Student: The surface this binder covers on YxlF, a putative ABC transporter ATP-binding protein, spans helices, strands and loops, mixing hydrophobic patches with charged side chains.

The target sequence is: MGEETVIATRDLTKNYNGQVAVNRLNLQVREGEIFGFLGPNGAGKTTTMLMLLGLSEPTSGEATVCGFHPNREPLQVKKIVGYLPENVGFYDDLTALQNLQFISRLNNIPDEKSLPRIRELIRMVDLAGEEKKRVGHYSRGMRQRLGIAEVLVKNPRIVFLDEPTLGLDPDGTKAMLEIIRRLSAEQKITVFFSSHLLDQVQRISSRIGIMIKGNLVAEGRIDDLAREKLGVGQECYSLEELYMKYFKEGQA

The starting minibinder, 68 residues long, is: MEEQLEKLVKKVRKYLKKGDFKKYFEKLREGFLEILKENDNDITPEVLKSMSPEVIRELIILVNVMVD

Co-folded model of the target and the binder:
Amino acid sequence: MGEETVIATRDLTKNYNGQVAVNRLNLQVREGEIFGFLGPNGAGKTTTMLMLLGLSEPTSGEATVCGFHPNREPLQVKKIVGYLPENVGFYDDLTALQNLQFISRLNNIPDEKSLPRIRELIRMVDLAGEEKKRVGHYSRGMRQRLGIAEVLVKNPRIVFLDEPTLGLDPDGTKAMLEIIRRLSAEQKITVFFSSHLLDQVQRISSRIGIMIKGNLVAEGRIDDLAREKLGVGQECYSLEELYMKYFKEGQA
Amino acid sequence: MEEQLEKLVKKVRKYLKKGDFKKYFEKLREGFLEILKENDNDITPEVLKSMSPEVIRELIILVNVMVD
């Protein structure tokens, strides 16, 4: 894992008519890591992702993605990032392969060049046995996994995943978390994902950030945060207790 | 903004049904940028959460297509 910072913010702020959605955020994510962005709904997690994607302009402050500014250099950022929103959409009457071909065709890649990559991506997300089925018949878990494959078509350096396990059963959650882990471990892709589910964040993240009411109240490795806030080793704390300590501080 | 985006999606999908992929993407990109401009260059989390699967599909297309 490299020491290079690939996502950086400096006092990044988003204000909606007097309501501060993100307040002076100072965040760093390193190349190749899985960074878990934890917090309740409305804490500023999605607003932060939208600013890093260039889909929301900051009120003040700065952000860079691999050295590029999302709002001033949108094409450069677009070439290196992938985005999976909480809910995905597909052409339901098409197969997985056909949905991914559509993206490749819009990028002016001939089918014969793109198809081997597309078939490999379908296998990577455990959909090889389902590639002839219309996506309208996919479960939510299958659609989320196809969304990962689609994000990877352009071979991004960074992927932003918004609540990637939401609504999945235990088997689907396990499959998704393993796919995410392999993106970093095997593909060297940097993963920035949001979640409100502490145990999932702990299982796959190297570092986390905790967002409460627009404020980043903690950043670092979970074990270091637990030692700092609870004074004890990992085996002597609950993730809920740690989160609640930071949650109460963020409300002040 | 979500009503504007719904109207845009319906419009551009007519070009897609005709097989005019160049016009489809051109109108999608132009229309999306115009809607953003009219809304302070901003998609809010509320707007994003309210998007239908059809609107989300077109947003994903815009994010994942790298050509100028």

How do they fit together?

Tutor: Every structure and binding effect we discuss is predicted by computation rather than measured in a laboratory. The binder's fourth helix lies across the target's loop from P85 to Y91 and its helical residues F102, I103 and L106, with the first two binder helices alongside. A binder loop and the third helix cover target Y16, L50 and L55. Each variant is built on the best design so far, the template, and compared with it.

Student: What happens with F32M, D42L and I56S together?

Tutor: The modelled interaction gets much weaker. Binder position 32 loses its packing on target L55. Loop residue D42 gives up a salt bridge to target K14 and hydrogen bonds to Y16 and S56, while binder position 56 trades packing on target V88 for a hydrogen bond to the N87 backbone. Any of these could contribute.

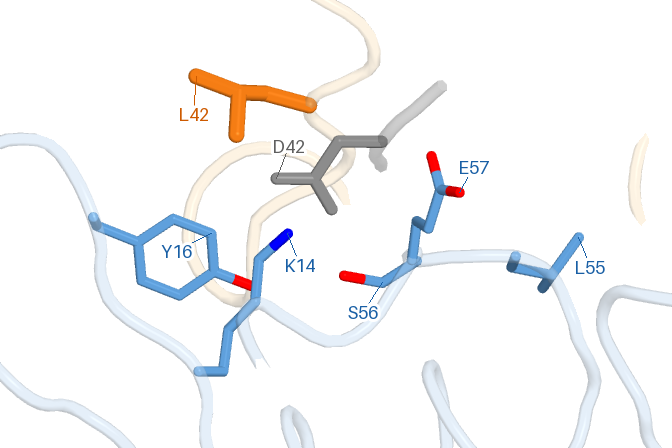
D42L is shown with target K14, Y16 and S56, with the old side chain gray, the new one orange and target residues blue. Throughout, dashed lines are the polar contacts of just the one model drawn; the text goes by what most predictions agree on, which may be fewer bonds.

Student: And R13E, in the first helix?

Tutor: It is predicted to be tolerated, without benefit, so the template stays. The arginine only grazes target Y91, and glutamate finds no lasting contact. Binder R57 also loses its salt bridge to target E150, at no apparent cost.

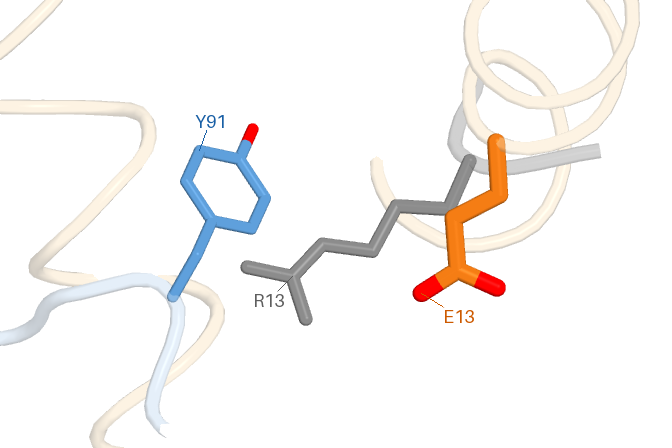
R13E is shown beside target Y91.

Student: What does T44M do in the loop?

Tutor: It is predicted to destabilize the complex. Both side chains rest on target Y16, but binder N41 and D42 each lose a hydrogen bond, to target E57 and Y16 respectively. The longer methionine may unsettle the loop.

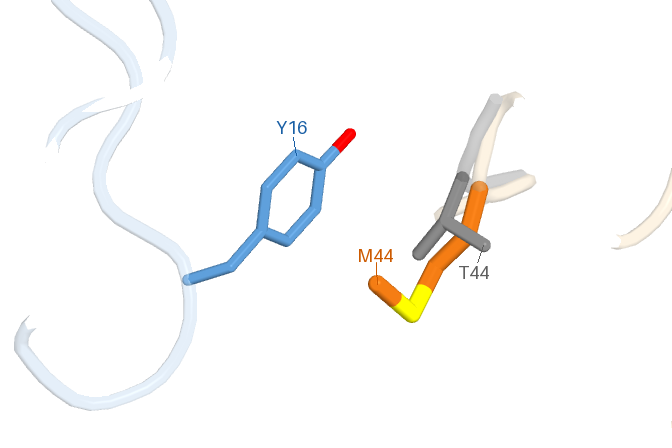
T44M is shown beside target Y16.

Student: How about I43Y, R57H and L59Y?

Tutor: That set is predicted to be severely damaging. Binder positions 41 and 43 lose their backbone pairing with target E57 and L55. Histidine still lies against target G89, F90 and Y91 but lacks the E150 salt bridge, and both new tyrosines merely brush the target. The blame cannot be divided among the three.

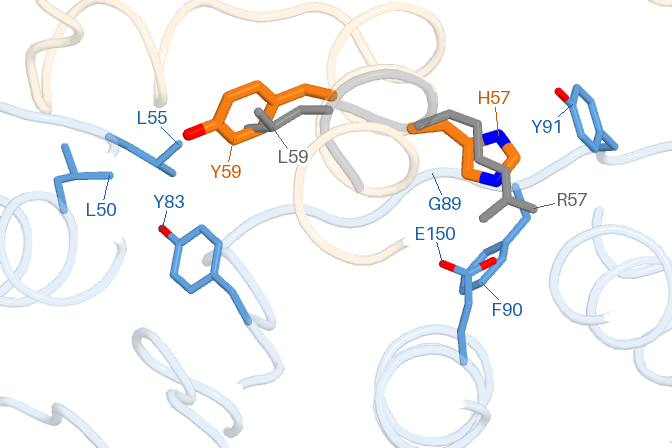
R57H and L59Y are shown with target L55, Y83, Y91 and E150.

Student: What about R57K alone, in the fourth helix?

Tutor: The modelled interaction weakens. Lysine keeps the same packing and the salt bridge to target E150, so the contacts don't explain it. Arginine's flat guanidinium group may fit here in a way that charge alone cannot reproduce.

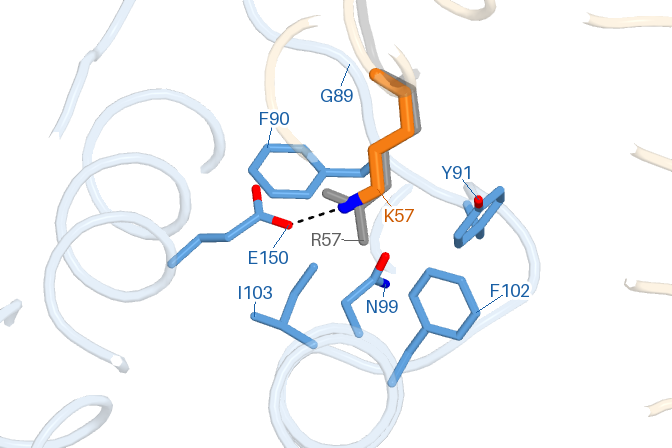
R57K is shown with target G89, F90, Y91 and E150.

Student: And I61M, one turn along?

Tutor: It is predicted to destabilize the complex greatly. Methionine touches the same target residues as isoleucine, F102, I103 and L106, while binder D42 loses its hydrogen bond to target Y16. That hardly explains so large an effect. Perhaps this hydrophobic patch suits a compact, branched side chain better than a flexible one.

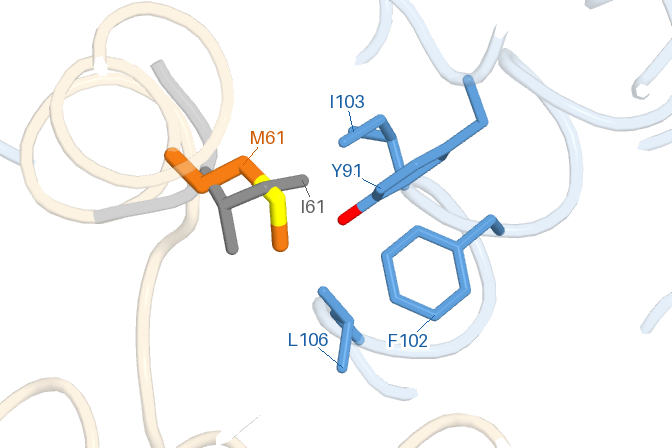
I61M is shown with target F102, I103 and L106.

Student: How does I56T fare?

Tutor: It is predicted to be damaging. Threonine still meets target V88, but offers less hydrocarbon and adds a hydroxyl, plausibly a poorer match for a valine. Farther away, binder D42 loses contact with target Y16, and binder L48 with target L50.

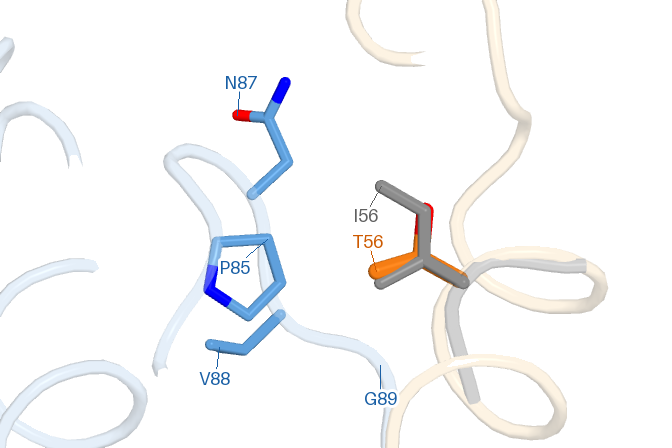
I56T is shown with target P85, N87 and V88.

Student: What follows from L48E, in the third helix?

Tutor: A far weaker modelled interaction. Leucine sits against target L50, whereas glutamate hydrogen-bonds to target Y83 and comes close to D162. Lost hydrophobic packing and repulsion between the carboxylates probably outweigh the new bond.

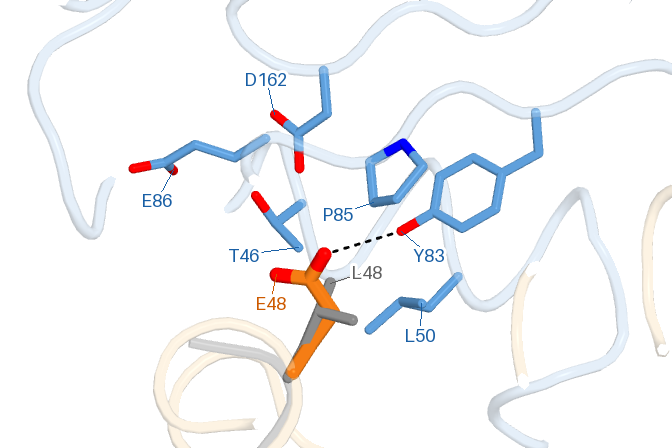
L48E is shown with target L50, Y83 and D162.

Student: Suppose F21V, I56K and E58Q come together?

Tutor: They are predicted to destabilize the complex badly. The valine retains contact with target F102 and adds L106. However, lysine leaves target V88 for the E86 backbone, glutamine drops the hydrogen bond to target Y91, and binder I61 loses target F102. No single cause is isolated.

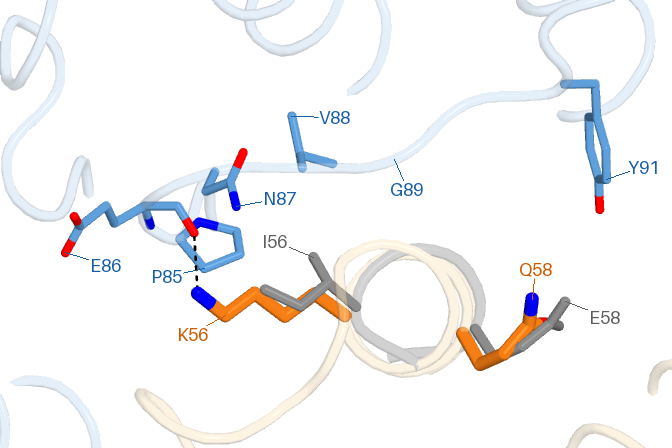
I56K and E58Q are shown with target E86, V88 and Y91.

Student: And P53L, R57I and I60N, all in the fourth helix?

Tutor: The modelled interaction becomes much weaker. Binder position 53 only skims the target either way. Isoleucine at 57 keeps the packing but cannot form a salt bridge with target E150, and asparagine at 60 retains target P85 while losing V88. Both losses may matter.

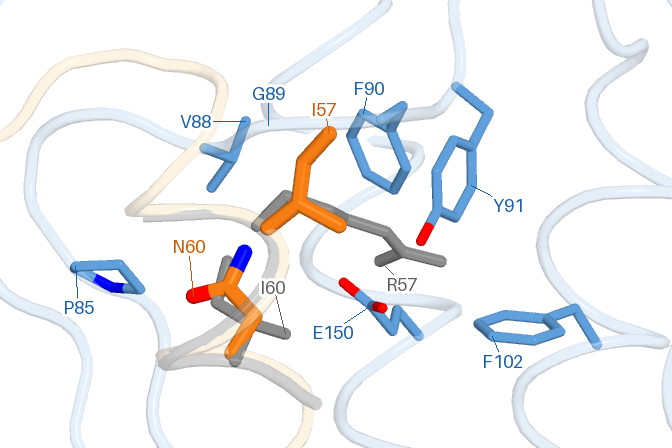
R57I and I60N are shown with target P85, V88, Y91 and E150.

Student: What does I60Q do?

Tutor: It is predicted to stabilize the complex, and this variant becomes the template. Glutamine preserves isoleucine's packing on target P85 and V88, adds G89, and hydrogen-bonds to the G89 backbone and to E150. Its methylene groups seem to serve the hydrophobic surface while its amide reaches polar partners. The shorter asparagine makes neither bond, though it comes with other mutations.

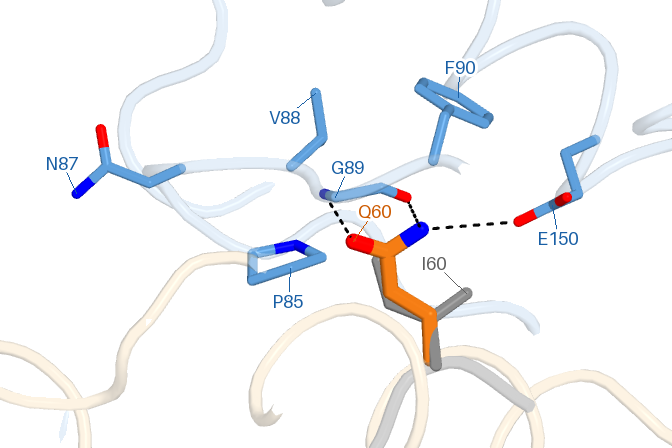
I60Q is shown with target P85, V88, G89 and E150.

Student: With that carried forward, what about R57Y?

Tutor: The mutation is predicted to be damaging. Tyrosine still covers target G89, F90 and Y91, but loses the E150 salt bridge and the hydrogen bond to target N99 that arginine makes in this template. Taken with lysine, this suggests that arginine's shape and polar tip work together.

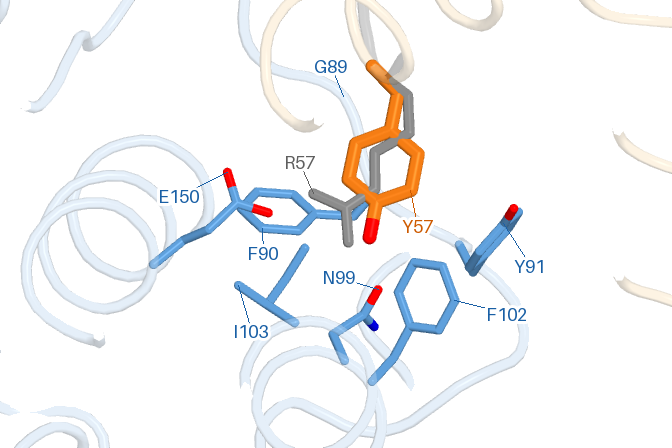
R57Y is shown with target Y91, N99 and E150.

Student: How do D40Y, D42Y and L62T fare?

Tutor: The modelled interaction is essentially unchanged, and the template stays. Binder position 40 remains at the fringe, near target E57. Tyrosine at 42 replaces aspartate's polar bonds with packing on target K14, Y16 and S56, which may compensate. Binder position 62 holds target K78 through its backbone, as threonine can too.

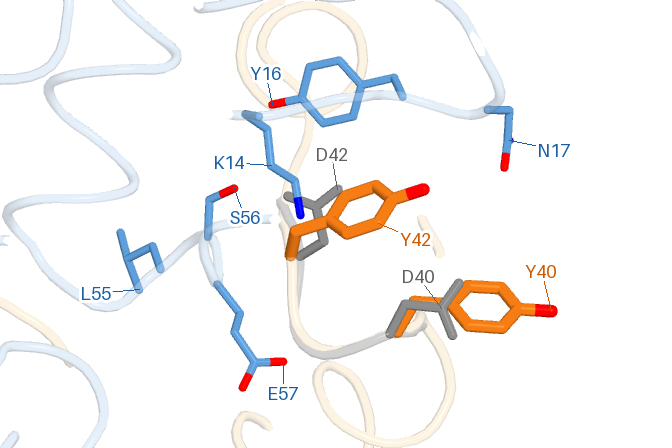
D42Y and D40Y are shown with target K14, Y16, S56 and E57.

Student: What about F25H, I43F and I56M?

Tutor: Together they are predicted to destabilize the complex. Binder position 25 shifts from target L106 to Y91, and the binder's first helix loses packing on target Y91 and F102. Phenylalanine adds contact with target L50, and methionine with P85, but those gains apparently fall short.

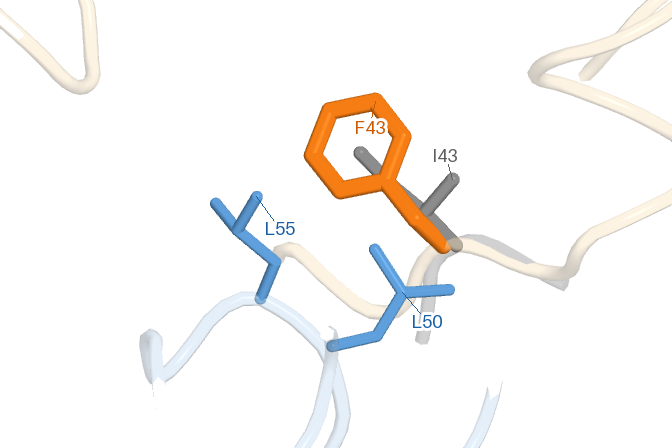
I43F is shown with target L50 and L55.

Student: And F25I, D40V and V63G?

Tutor: This combination is predicted to be highly damaging. Isoleucine still touches target L106, but glycine loses packing on target Y83 and a backbone hydrogen bond to K154, and may loosen its helix. Near the new valine, the binder loop loses its backbone pairing with target L55 and E57. Either region could be responsible.

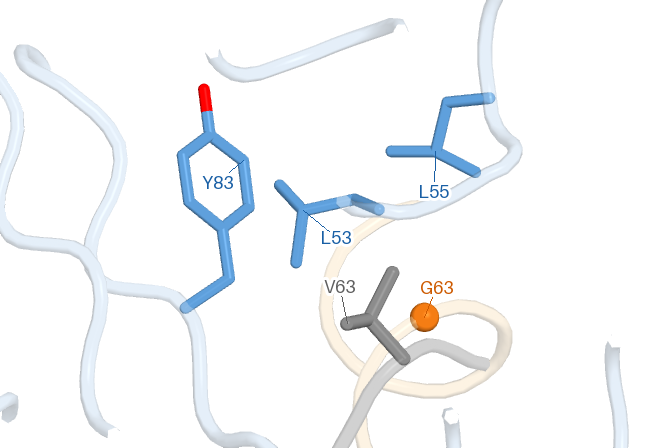
V63G is shown with target L53, L55 and Y83.

Student: What does V67T do in the binder's tail?

Tutor: It is predicted to be tolerated but no better, so it isn't kept. The contact moves from target N107 to L75, apparently an even exchange.

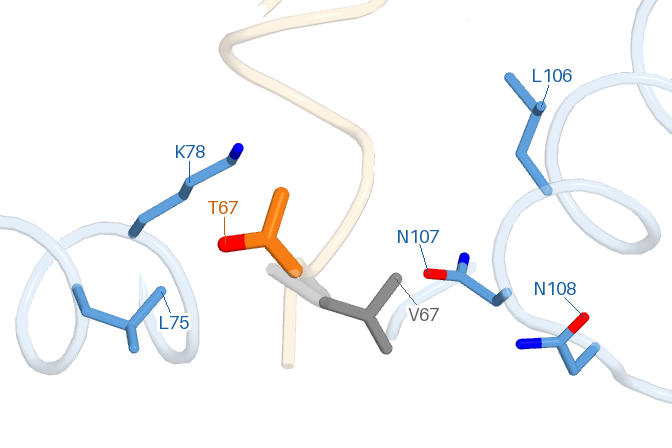
V67T is shown with target L75 and N107.

Student: And I43F by itself?

Tutor: The modelled interaction gets weaker. The new residue touches target L50 as well as L55, and its backbone bonds to Y16, but the backbone pairing with L55 goes. Binder L48 also loses target L50, and binder D42 its hydrogen bond to target Y16. The ring may crowd its neighbours, although those contacts survive in the earlier variant containing it.

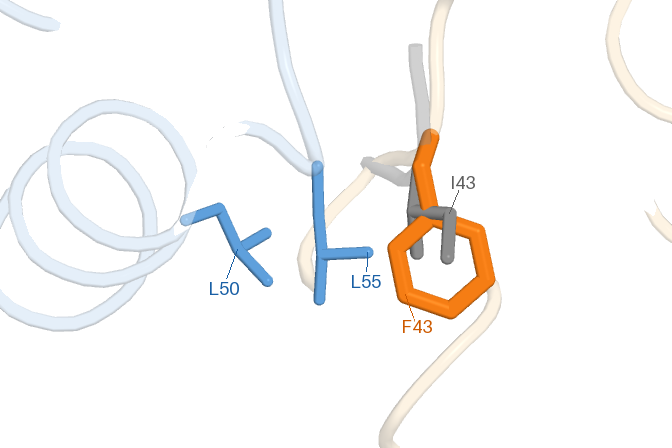
I43F is shown beside target L50 and L55.

Student: What happens with I56V, M66A and V67T?

Tutor: They are predicted to be advantageous, and all three enter the template. Valine keeps the packing on target V88 and, unlike the similarly shaped threonine, is wholly nonpolar. Alanine gives up target K154 but retains K79 and a backbone hydrogen bond to N107. Threonine at 67 now stays against target N107 and hydrogen-bonds to the L106 backbone. Since V67T alone is neutral, the gain seems to need at least one of its companions.

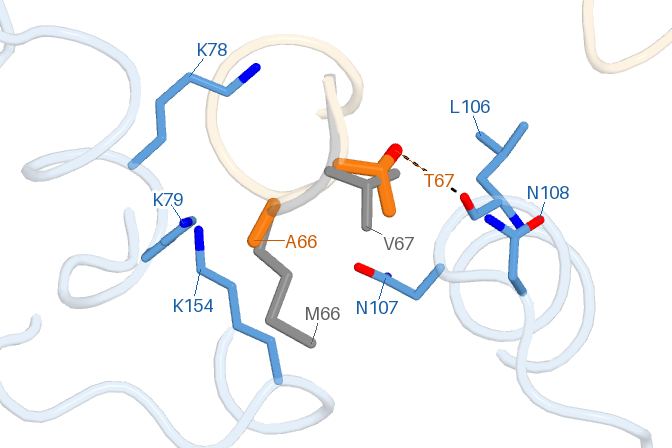
M66A and V67T are shown with target K79, L106, N107 and K154.

Student: Which design is best overall?

Tutor: This last template, which carries I56V, I60Q, M66A and V67T. Its modelled interaction is stronger than the starting design's, and its interface is predicted with confidence.

Its sequence is: MEEQLEKLVKKVRKYLKKGDFKKYFEKLREGFLEILKENDNDITPEVLKSMSPEVVRELQILVNVATD

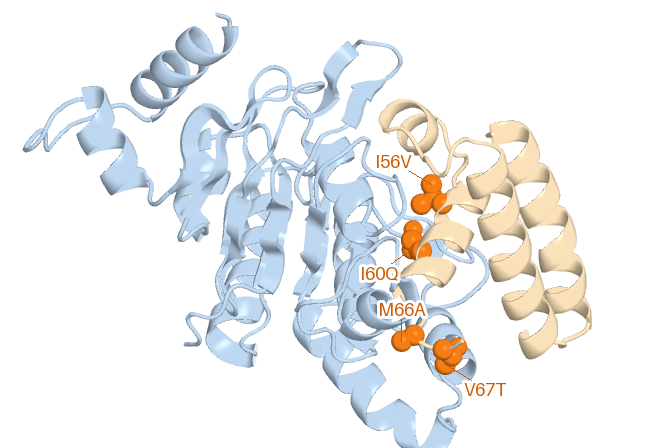
The whole final complex is shown with the target pale blue, the binder pale orange and the side chains that differ from the start as orange spheres.

Student: So what does this target want from a binder?

Tutor: The predictions favor a fourth helix that combines close packing with well-placed polar groups. That means arginine at 57 and glutamine at 60, both lying on the target's loop and reaching its E150, isoleucine at 61 against target F102, I103 and L106, and a branched nonpolar residue at 56 against target V88. Elsewhere they favor leucine at 48 on target L50, and isoleucine at 43 and threonine at 44 in a loop whose backbone pairs with target L55 and E57. Binder positions 13 and 67 look more forgiving, as do 40, 42 and 62 in one combination.

They disfavor a negative charge near target D162, a polar residue at binder position 56 and an aromatic ring at 43. Even conservative swaps at 57 and 61 weaken the modelled interaction, although the new side chains touch the same target residues.